A binder to this site on a PadR-family transcription regulator from Bacillota faced a mixed chemical problem. Arginine and lysine put positive charge next to exposed tyrosine, methionine and proline, and to a strand whose backbone could form hydrogen bonds. A nanobody had to cover the nonpolar surfaces while leaving the polar groups with partners or access to water. All structures and outcomes here are model predictions, and none has been checked by experiment.

Target sequence: MDNQSQLLKGILEGCILLVISRKEVYRYELSERLHQAGLTMVKEGSIYPVLARMQKLKWIKGTMKPSPSGPNRKYYKLTSEGEEALRQFEENWDDIIGAVSQLKGEM

Starting nanobody: QVQLVESGGGLVQAGGSLRLSCAASGAGISVYEMTWFRQAPGKEREFVAAVEVADGTTTYLPSVKGRFTISRDNAKNTVYLQMSSLKPEDTAVYYCGGDFYDTDDRETLEQYWGQGTQVTVSS

In silico complex, binder last:
């Protein structure tokens, strides 16, 4: 679980920040949104540890909200630290994509 | 305001079992979710298992799924982690934590953590 999973884990946090930045989401909605975006390799069991880490880092926080399909649920929203983490992720991603594009153009 | 006390840790041989308990106390609090994490020496804290109180939904770290069971006694605000088929790599300090809300303020969640209980699995 060291090579491909490590890369996905770094991308996954950024993707989660992107999803939450658009609206507060419940954990299962987050999984659904990631799958809709094409990250179908992401399993529910892998999302929770990442969310727990992001919450510990204070990038996201939970609030209780009514749910039409059951009891009140924990929804995630970005903190100011999470907004900064998202800005950093987007900048780093743009740099990485730029570097990869440069290298591909050399071929 | 919320106190979490873990118990049940100890030394056990590989293949053995332990049951951890975590009692939550505090006036005017309600539990949304209880969680177990663990931390081995020199490693970062690792999620182990969680249970959501409202419907009993559980989540497990893949490497412990099928060997560990998280459960909760709603009447006592106590969560348990039944660990079986223990392996030396399960050796760690196990921390109980959770998301709690004021019974009168059902919108804001606060996280609390216990002090941990040592689990050592000898080969």
């Amino acid at each position: 679980m060291d090579n491909q999973s490590q890369l996905l884990k770094g991308i996954l946090e950024g993707c989660i920040l992107l999803v939450i930045s658009r609206k507060e989401v419940y954990r299962y909605e987050l999984s659904e949104r990631l799958h809709q975006a094409g990250l179908t390799m992401v399993k529910e069991g892998s999302i929770y540890p990442v969310l727990a880490r992001m919450q510990k880092l204070k990038w996201i926080k939970g609030t209780m909200k009514p749910s039409p399909s059951g009891p009140n649920r924990k929804y995630y929203k970005l903190t100011s630290e999470g907004e900064e983490a998202l800005r950093q992720f987007e900048e780093n991603w743009d740099d990485i994509i730029g570097a990869v594009s440069q290298l591909k153009g050399e071929m | 305001q919320v106190q979490l006390v873990e118990s049940g840790g100890g030394l056990v041989q590989a293949g053995g079992s332990l049951r951890l308990s975590c009692a939550a106390s505090g006036a005017g609090i309600s539990v949304y979710e209880m969680t177990w994490f663990r931390q081995a020496p020199g490693k970062e804290r690792e999620f182990v298992a969680a249970v959501e109180v409202a419907d009993g939904t559980t989540t497990y770290l893949p490497s412990v799924k099928g060997r560990f069971t998280i459960s909760r006694d709603n009447a006592k605000n106590t969560v348990y982690l039944q660990m079986s088929s223990l392996k030396p790599e399960d050796t760690a300090v196990y921390y109980c934590g959770g998301d709690f809300y004021d019974t009168d303020d059902r919108e804001t969640l606060e996280q609390y953590w216990g002090q941990g209980t040592q689990v050592t699995v000898s080969s």

Residues are numbered sequentially along each chain, not by an antibody scheme. In the starting model, the nanobody's Glu33, Glu52, Asp55 and Asp99 formed salt bridges with the target's basic residues Arg27, Arg73 and Lys74. Nanobody Phe47, Ala50 and Thr59 gathered around target Tyr48 on a helix, while nanobody Tyr32 and Leu109 lay against the strands. Each mutant was built on and compared with the baseline, the best design up to that point.

## Mutant 1: Arg106

R106E left computed binding about the same. Before and after, this CDR3 residue only grazed the target's Met64 and Asn72, which probably explains why even a charge reversal mattered so little. The substitution was not kept.

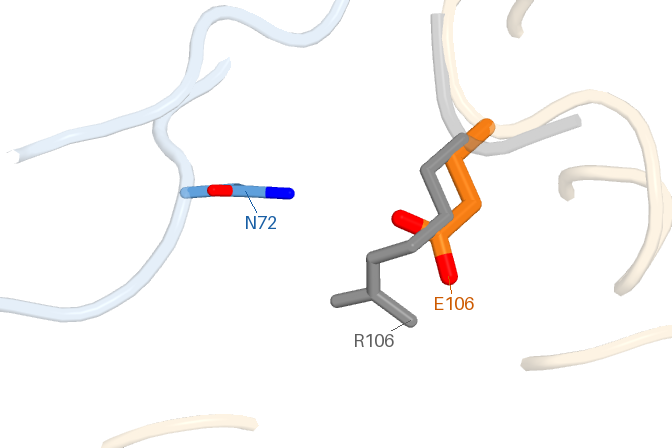
R106E beside target Asn72, with the old side chain in gray, the new one in orange and the target's residues in blue. These views use one predicted model apiece and draw its polar contacts as dashes; the text counts only contacts that most of the models share.

## Mutant 2: Tyr32

With Y32I, computed binding went down. In CDR1, Tyr32 had rested against the target's Met64, Arg73 and Lys74 and hydrogen-bonded to the Lys74 backbone. Isoleucine is hydrophobic but lacks the ring and hydroxyl that presumably served those roles, and the mutant could not be placed reliably on the target.

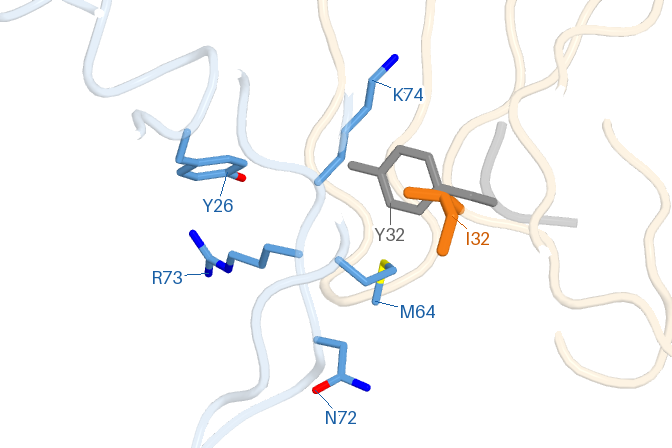
Y32I with target Tyr26, Met64, Asn72, Arg73 and Lys74.

## Mutant 3: Glu52

E52Q made no appreciable difference to computed binding. Neutralizing this CDR2 residue replaced salt bridges to target Arg27 and Arg73 with glancing contact at Arg27 and Pro71. The nanobody's packing also shifted: Glu33, Ala50 and Thr59 lost theirs on target Tyr48, while Phe37 reached that ring and Trp113 met target Ala52. Gains may have offset losses, and the baseline stayed.

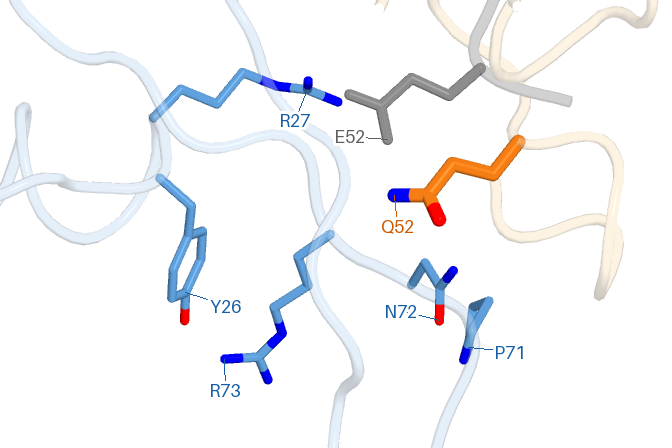
E52Q near target Arg27, Pro71 and Arg73.

## Mutant 4: Tyr32

Y32Q was expected to be a weaker binder, and its pose was uncertain. Glutamine can hydrogen-bond, but its flexible side chain probably could not replace the broad ring that had lain against target Met64, Arg73 and Lys74.

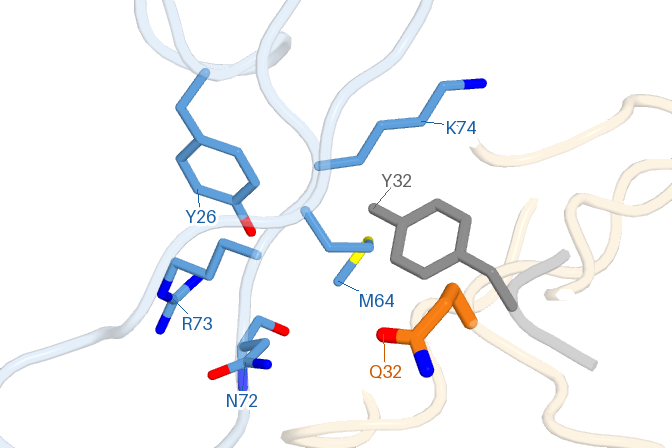
Y32Q among target Met64, Arg73, Lys74 and their neighbors.

## Mutant 5: Asp55

Computed binding held roughly steady with D55T, which was not kept. This CDR2 position exchanged a salt bridge with target Arg73 for packing on Pro71. The nanobody's Glu52 also lost its bridge to Arg27, and Thr59 its contact with Tyr48. Exposed ion pairs compete with water, so these may have contributed little.

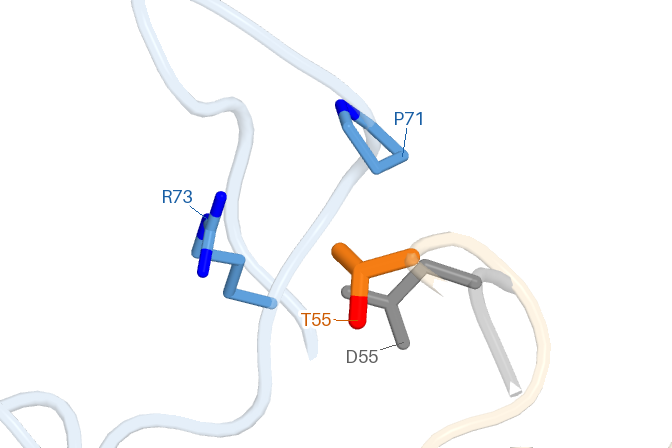
D55T with target Pro71 and Arg73.

## Mutant 6: Leu109 and Gln111

L109Y/Q111L sent computed binding down and gave no dependable pose. In CDR3, Leu109 had fitted against the target's Gly62, Thr63, Met64 and Lys74, whereas Gln111 only brushed Gln55. Tyrosine may have been too bulky beside the strand, although the effects of the two substitutions could not be separated.

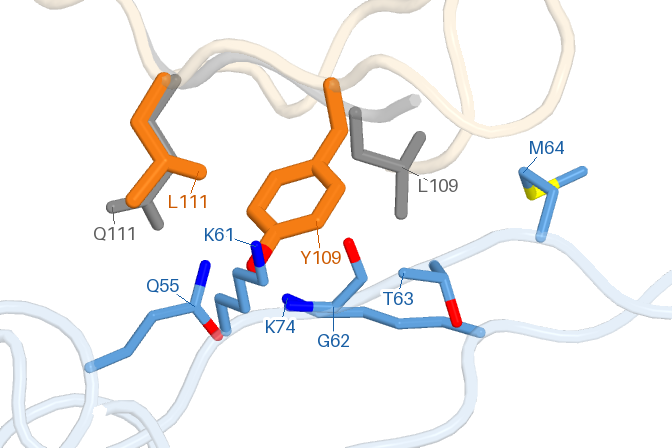
L109Y/Q111L laid onto the earlier design's pose, near target Gln55, Gly62, Thr63, Met64 and Lys74.

## Mutant 7: Tyr32

Y32E lowered computed binding. A negative charge might seem suited to the target's Arg73 and Lys74, but no reliable complex emerged. Tyrosine had packed against these residues and donated a hydrogen bond to the backbone, roles that a carboxylate would fill poorly.

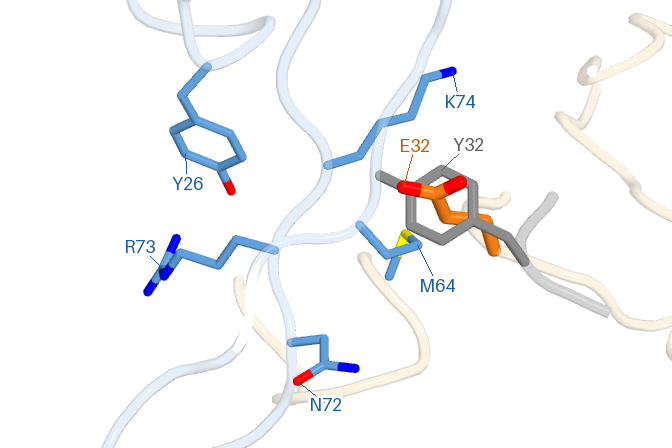
Y32E near target Met64, Arg73 and Lys74.

## Mutant 8: Glu33 and Leu109

The E33L/L109Y mutant was expected to bind more weakly and lacked a well-defined pose. Glu33 in CDR1 had formed a salt bridge with target Arg27 and both packed on and hydrogen-bonded to Tyr48. Leucine could supply neither polar interaction, but possible crowding of the strand by the nanobody's Tyr109 might equally have been responsible.

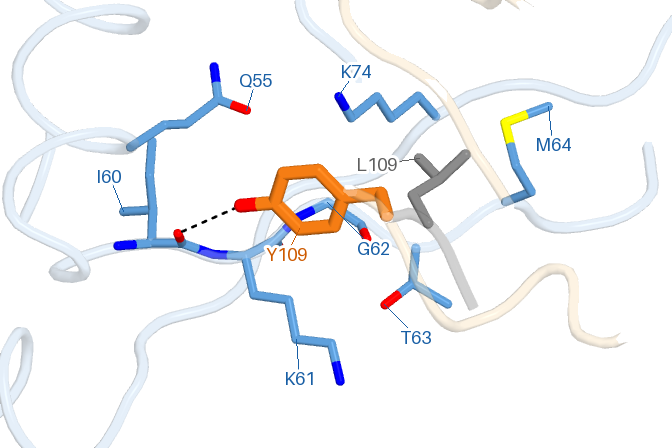
L109Y beside target Gly62, Thr63, Met64 and Lys74.

## Mutant 9: Asp104

D104S had little effect on computed binding and was set aside. Neither side chain made lasting contact with the target from this CDR3 position. Nanobody Thr59 lost its packing on target Tyr48, apparently at little cost.

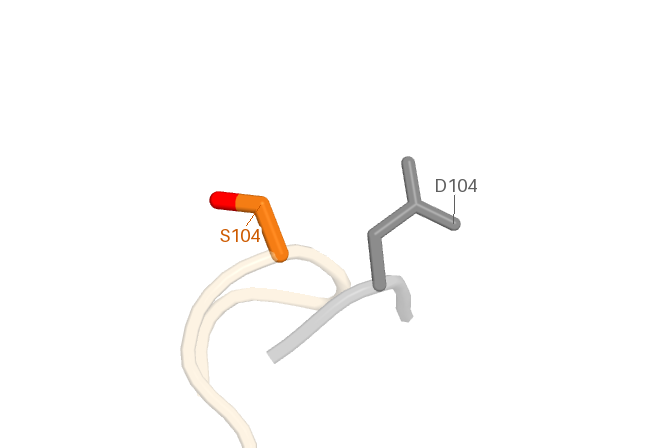
D104S, with no target residue close enough to be drawn.

## Mutant 10: Leu109

With L109V, computed binding went up sharply, and this mutant became the baseline. Valine kept leucine's packing on target Gly62, Thr63, Met64 and Lys74. It added a hydrogen bond between its backbone and that of Gly62, plus a backbone-mediated one to Gln55. Being shorter and β-branched, valine favors an extended conformation and may have let CDR3 settle closer to the target's strand.

Elsewhere, the nanobody's Thr35 and Phe37 gained packing on target Tyr48, and Phe47 on Gly45, while Glu107 lost its backbone bond to Met64. Removing a single carbon thus appeared to adjust the fit across the interface.

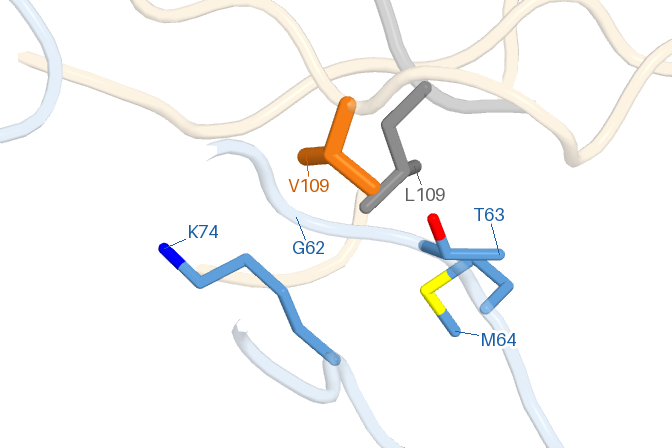
L109V against target Gly62, Thr63, Met64 and Lys74.

## Mutant 11: Tyr101

Y101D was expected to be a much weaker binder. In the new baseline, Tyr101 of CDR3 packed on target Met64. A small, charged aspartate is a poor partner for methionine's nonpolar side chain, which may explain why no convincing pose was found.

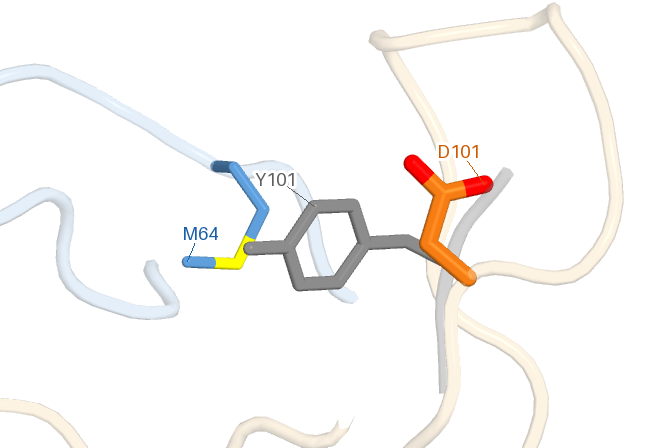
Y101D beside target Met64.

## Mutant 12: Glu52 and Asp105

E52Q/D105G raised computed binding, and both substitutions joined Val109 in the baseline. Glu52 gave up salt bridges to target Arg27 and Arg73 and a hydrogen bond to Tyr28, leaving glutamine only lightly touching the arginines. Position 105 had no persistent target contact as either residue.

Nearby in CDR3, Glu107 regained its backbone bond with target Met64, while Arg106 lost its own backbone bond and packing there. Glycine's flexibility may have allowed this shift. E52Q alone had been neutral, but on a different baseline, so neither substitution could be given the credit.

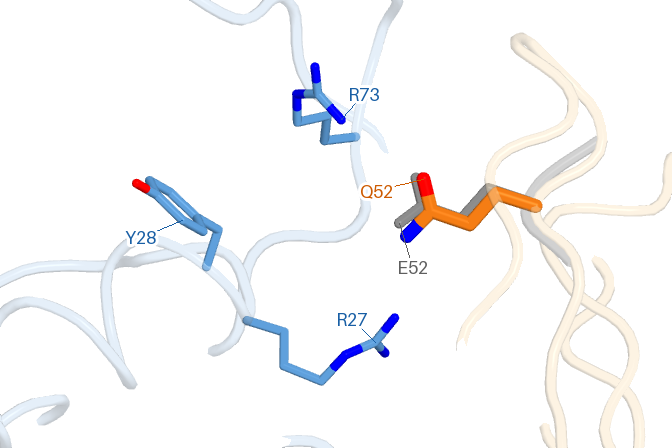
E52Q with target Arg27, Tyr28 and Arg73.

## Mutant 13: Ala50 and Tyr101

Computed binding dropped steeply with A50Y/Y101I, and the complex was no longer predicted with confidence. Ala50 in CDR2 had sat against target Tyr48, where a large ring might not fit, while isoleucine removed the aromatic cover on target Met64. Either change could have caused the loss.

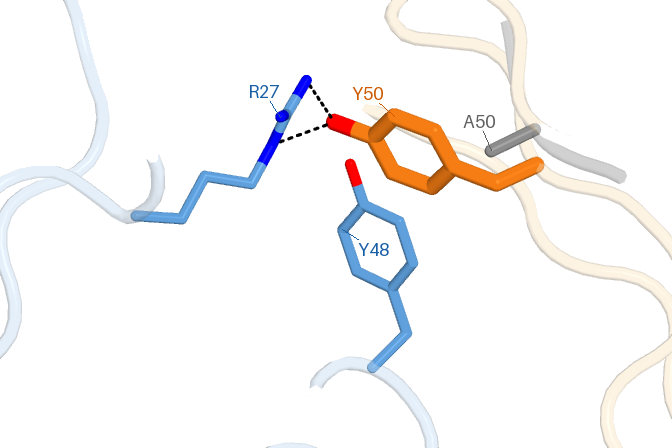
A50Y near target Arg27 and Tyr48.

## Mutant 14: Tyr32 and Glu107

Y32W/E107D was expected to be a far weaker binder, with no settled pose. Tryptophan kept position 32 aromatic but was larger and lacked the hydroxyl suited to the target's Lys74 backbone. Aspartate shortened a side chain that had packed on target Met64, at a position also bonded to it through the backbone. Both changes looked conservative, and their individual costs remained unknown.

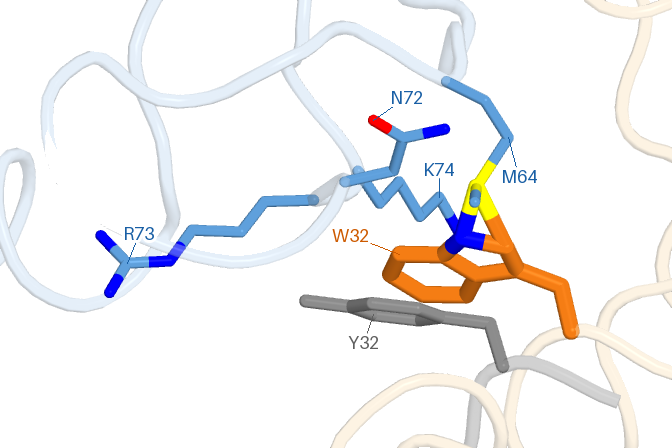
Y32W among target Met64, Asn72, Arg73 and Lys74.

## Mutant 15: Thr59 and Asp99

T59W/D99Y brought a large fall in computed binding and left the pose unresolved. Thr59 in CDR2 had packed on target Tyr48, and Asp99 in CDR3 had packed against Lys74 and formed a salt bridge with it. Added bulk at either position, or the missing charge, may have been to blame.

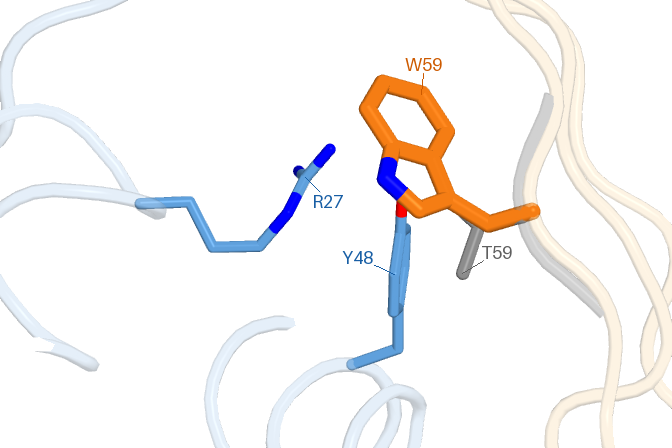
T59W laid onto the earlier design's pose, near target Arg27 and Tyr48.

## Mutant 16: Val109

Under V109A, computed binding went down markedly, and no trustworthy pose remained. Alanine retained the backbone groups that had paired with target Gly62, but it probably offered too little surface to pack along the strand and against Lys74. Shortening leucine to valine had helped, whereas this further step seemed to leave the space underfilled.

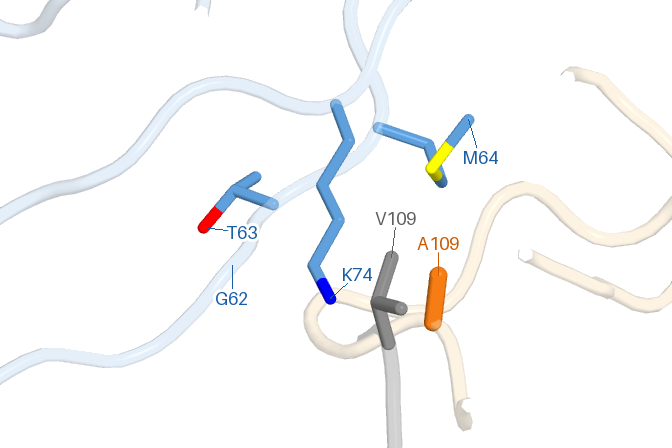
V109A with target Gly62, Thr63, Met64 and Lys74.

## Mutant 17: Tyr32 and Gln111

The Y32L/Q111L mutant was expected to bind much more weakly and could not be positioned with confidence. Leucine removed the ring and hydroxyl at position 32, along with the amide of Gln111, which in this baseline packed on target Gln55. Earlier results made the tyrosine a likely cause, though Q111L was never tried alone.

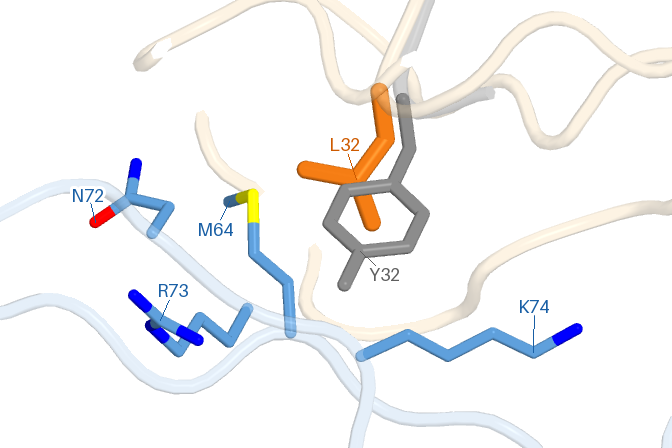
Y32L near target Met64, Asn72, Arg73 and Lys74.

## Mutant 18: Tyr32 and Ala54

Y32V/A54K greatly reduced computed binding and yielded no credible pose. Valine was probably too short to span tyrosine's contacts with target Met64, Arg73 and Lys74. In CDR2, lysine replaced an alanine resting on target Pro71 and may have been repelled by the nearby Arg73.

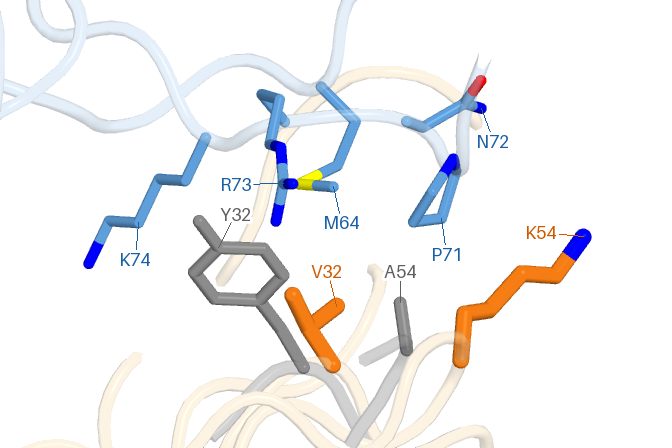
Y32V/A54K with target Met64, Pro71, Asn72, Arg73 and Lys74.

## The resulting design

The best design was mutant 12, carrying E52Q/D105G/L109V. It was expected to be a much stronger binder than the starting nanobody, although its interface was predicted with only moderate confidence.

Final nanobody: QVQLVESGGGLVQAGGSLRLSCAASGAGISVYEMTWFRQAPGKEREFVAAVQVADGTTTYLPSVKGRFTISRDNAKNTVYLQMSSLKPEDTAVYYCGGDFYDTDGRETVEQYWGQGTQVTVSS

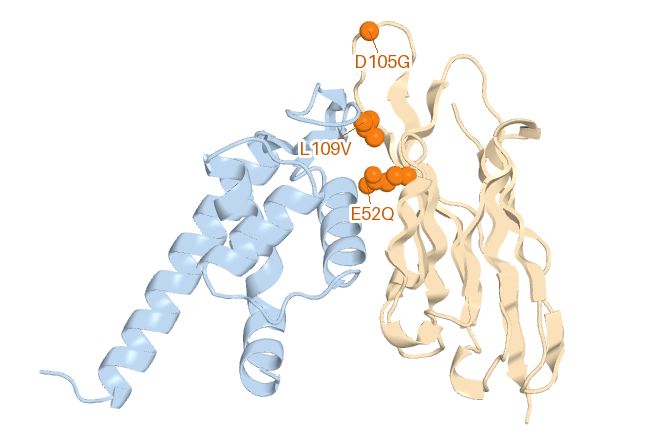
The whole final complex, with the target in pale blue, the binder in pale orange and side chains that differ from the start as orange spheres.

## What this target wanted from a binder

Along the target's strands, the predictions favored a close fit and backbone pairing. Nanobody position 109 did best with valine, whose size and branching seemed to suit packing beside Gly62 while bonding to its backbone. Tyrosine was preferred at position 32 for its ring and hydrogen bond to the Lys74 backbone, and aromatic Tyr101 covered target Met64 alongside the backbone-paired Glu107.

Around target Tyr48, the favored model placed the nanobody's small Thr35, Ala50 and Thr59 together with the framework rings of Phe37 and Phe47. It retained acidic Glu33 and Asp99 opposite target Arg27 and Lys74, though neither was tested alone. Charges at nanobody positions 52, 55, 104 and 106 could individually be removed or, at 106, reversed with little predicted effect.

The predictions argued against replacing the nanobody's Tyr32, putting aspartate at 101 or trimming 109 to alanine. Less certainly, because the evidence came from paired substitutions, they also disfavored large aromatics at 50, 59, 99 and 109, and lysine at 54.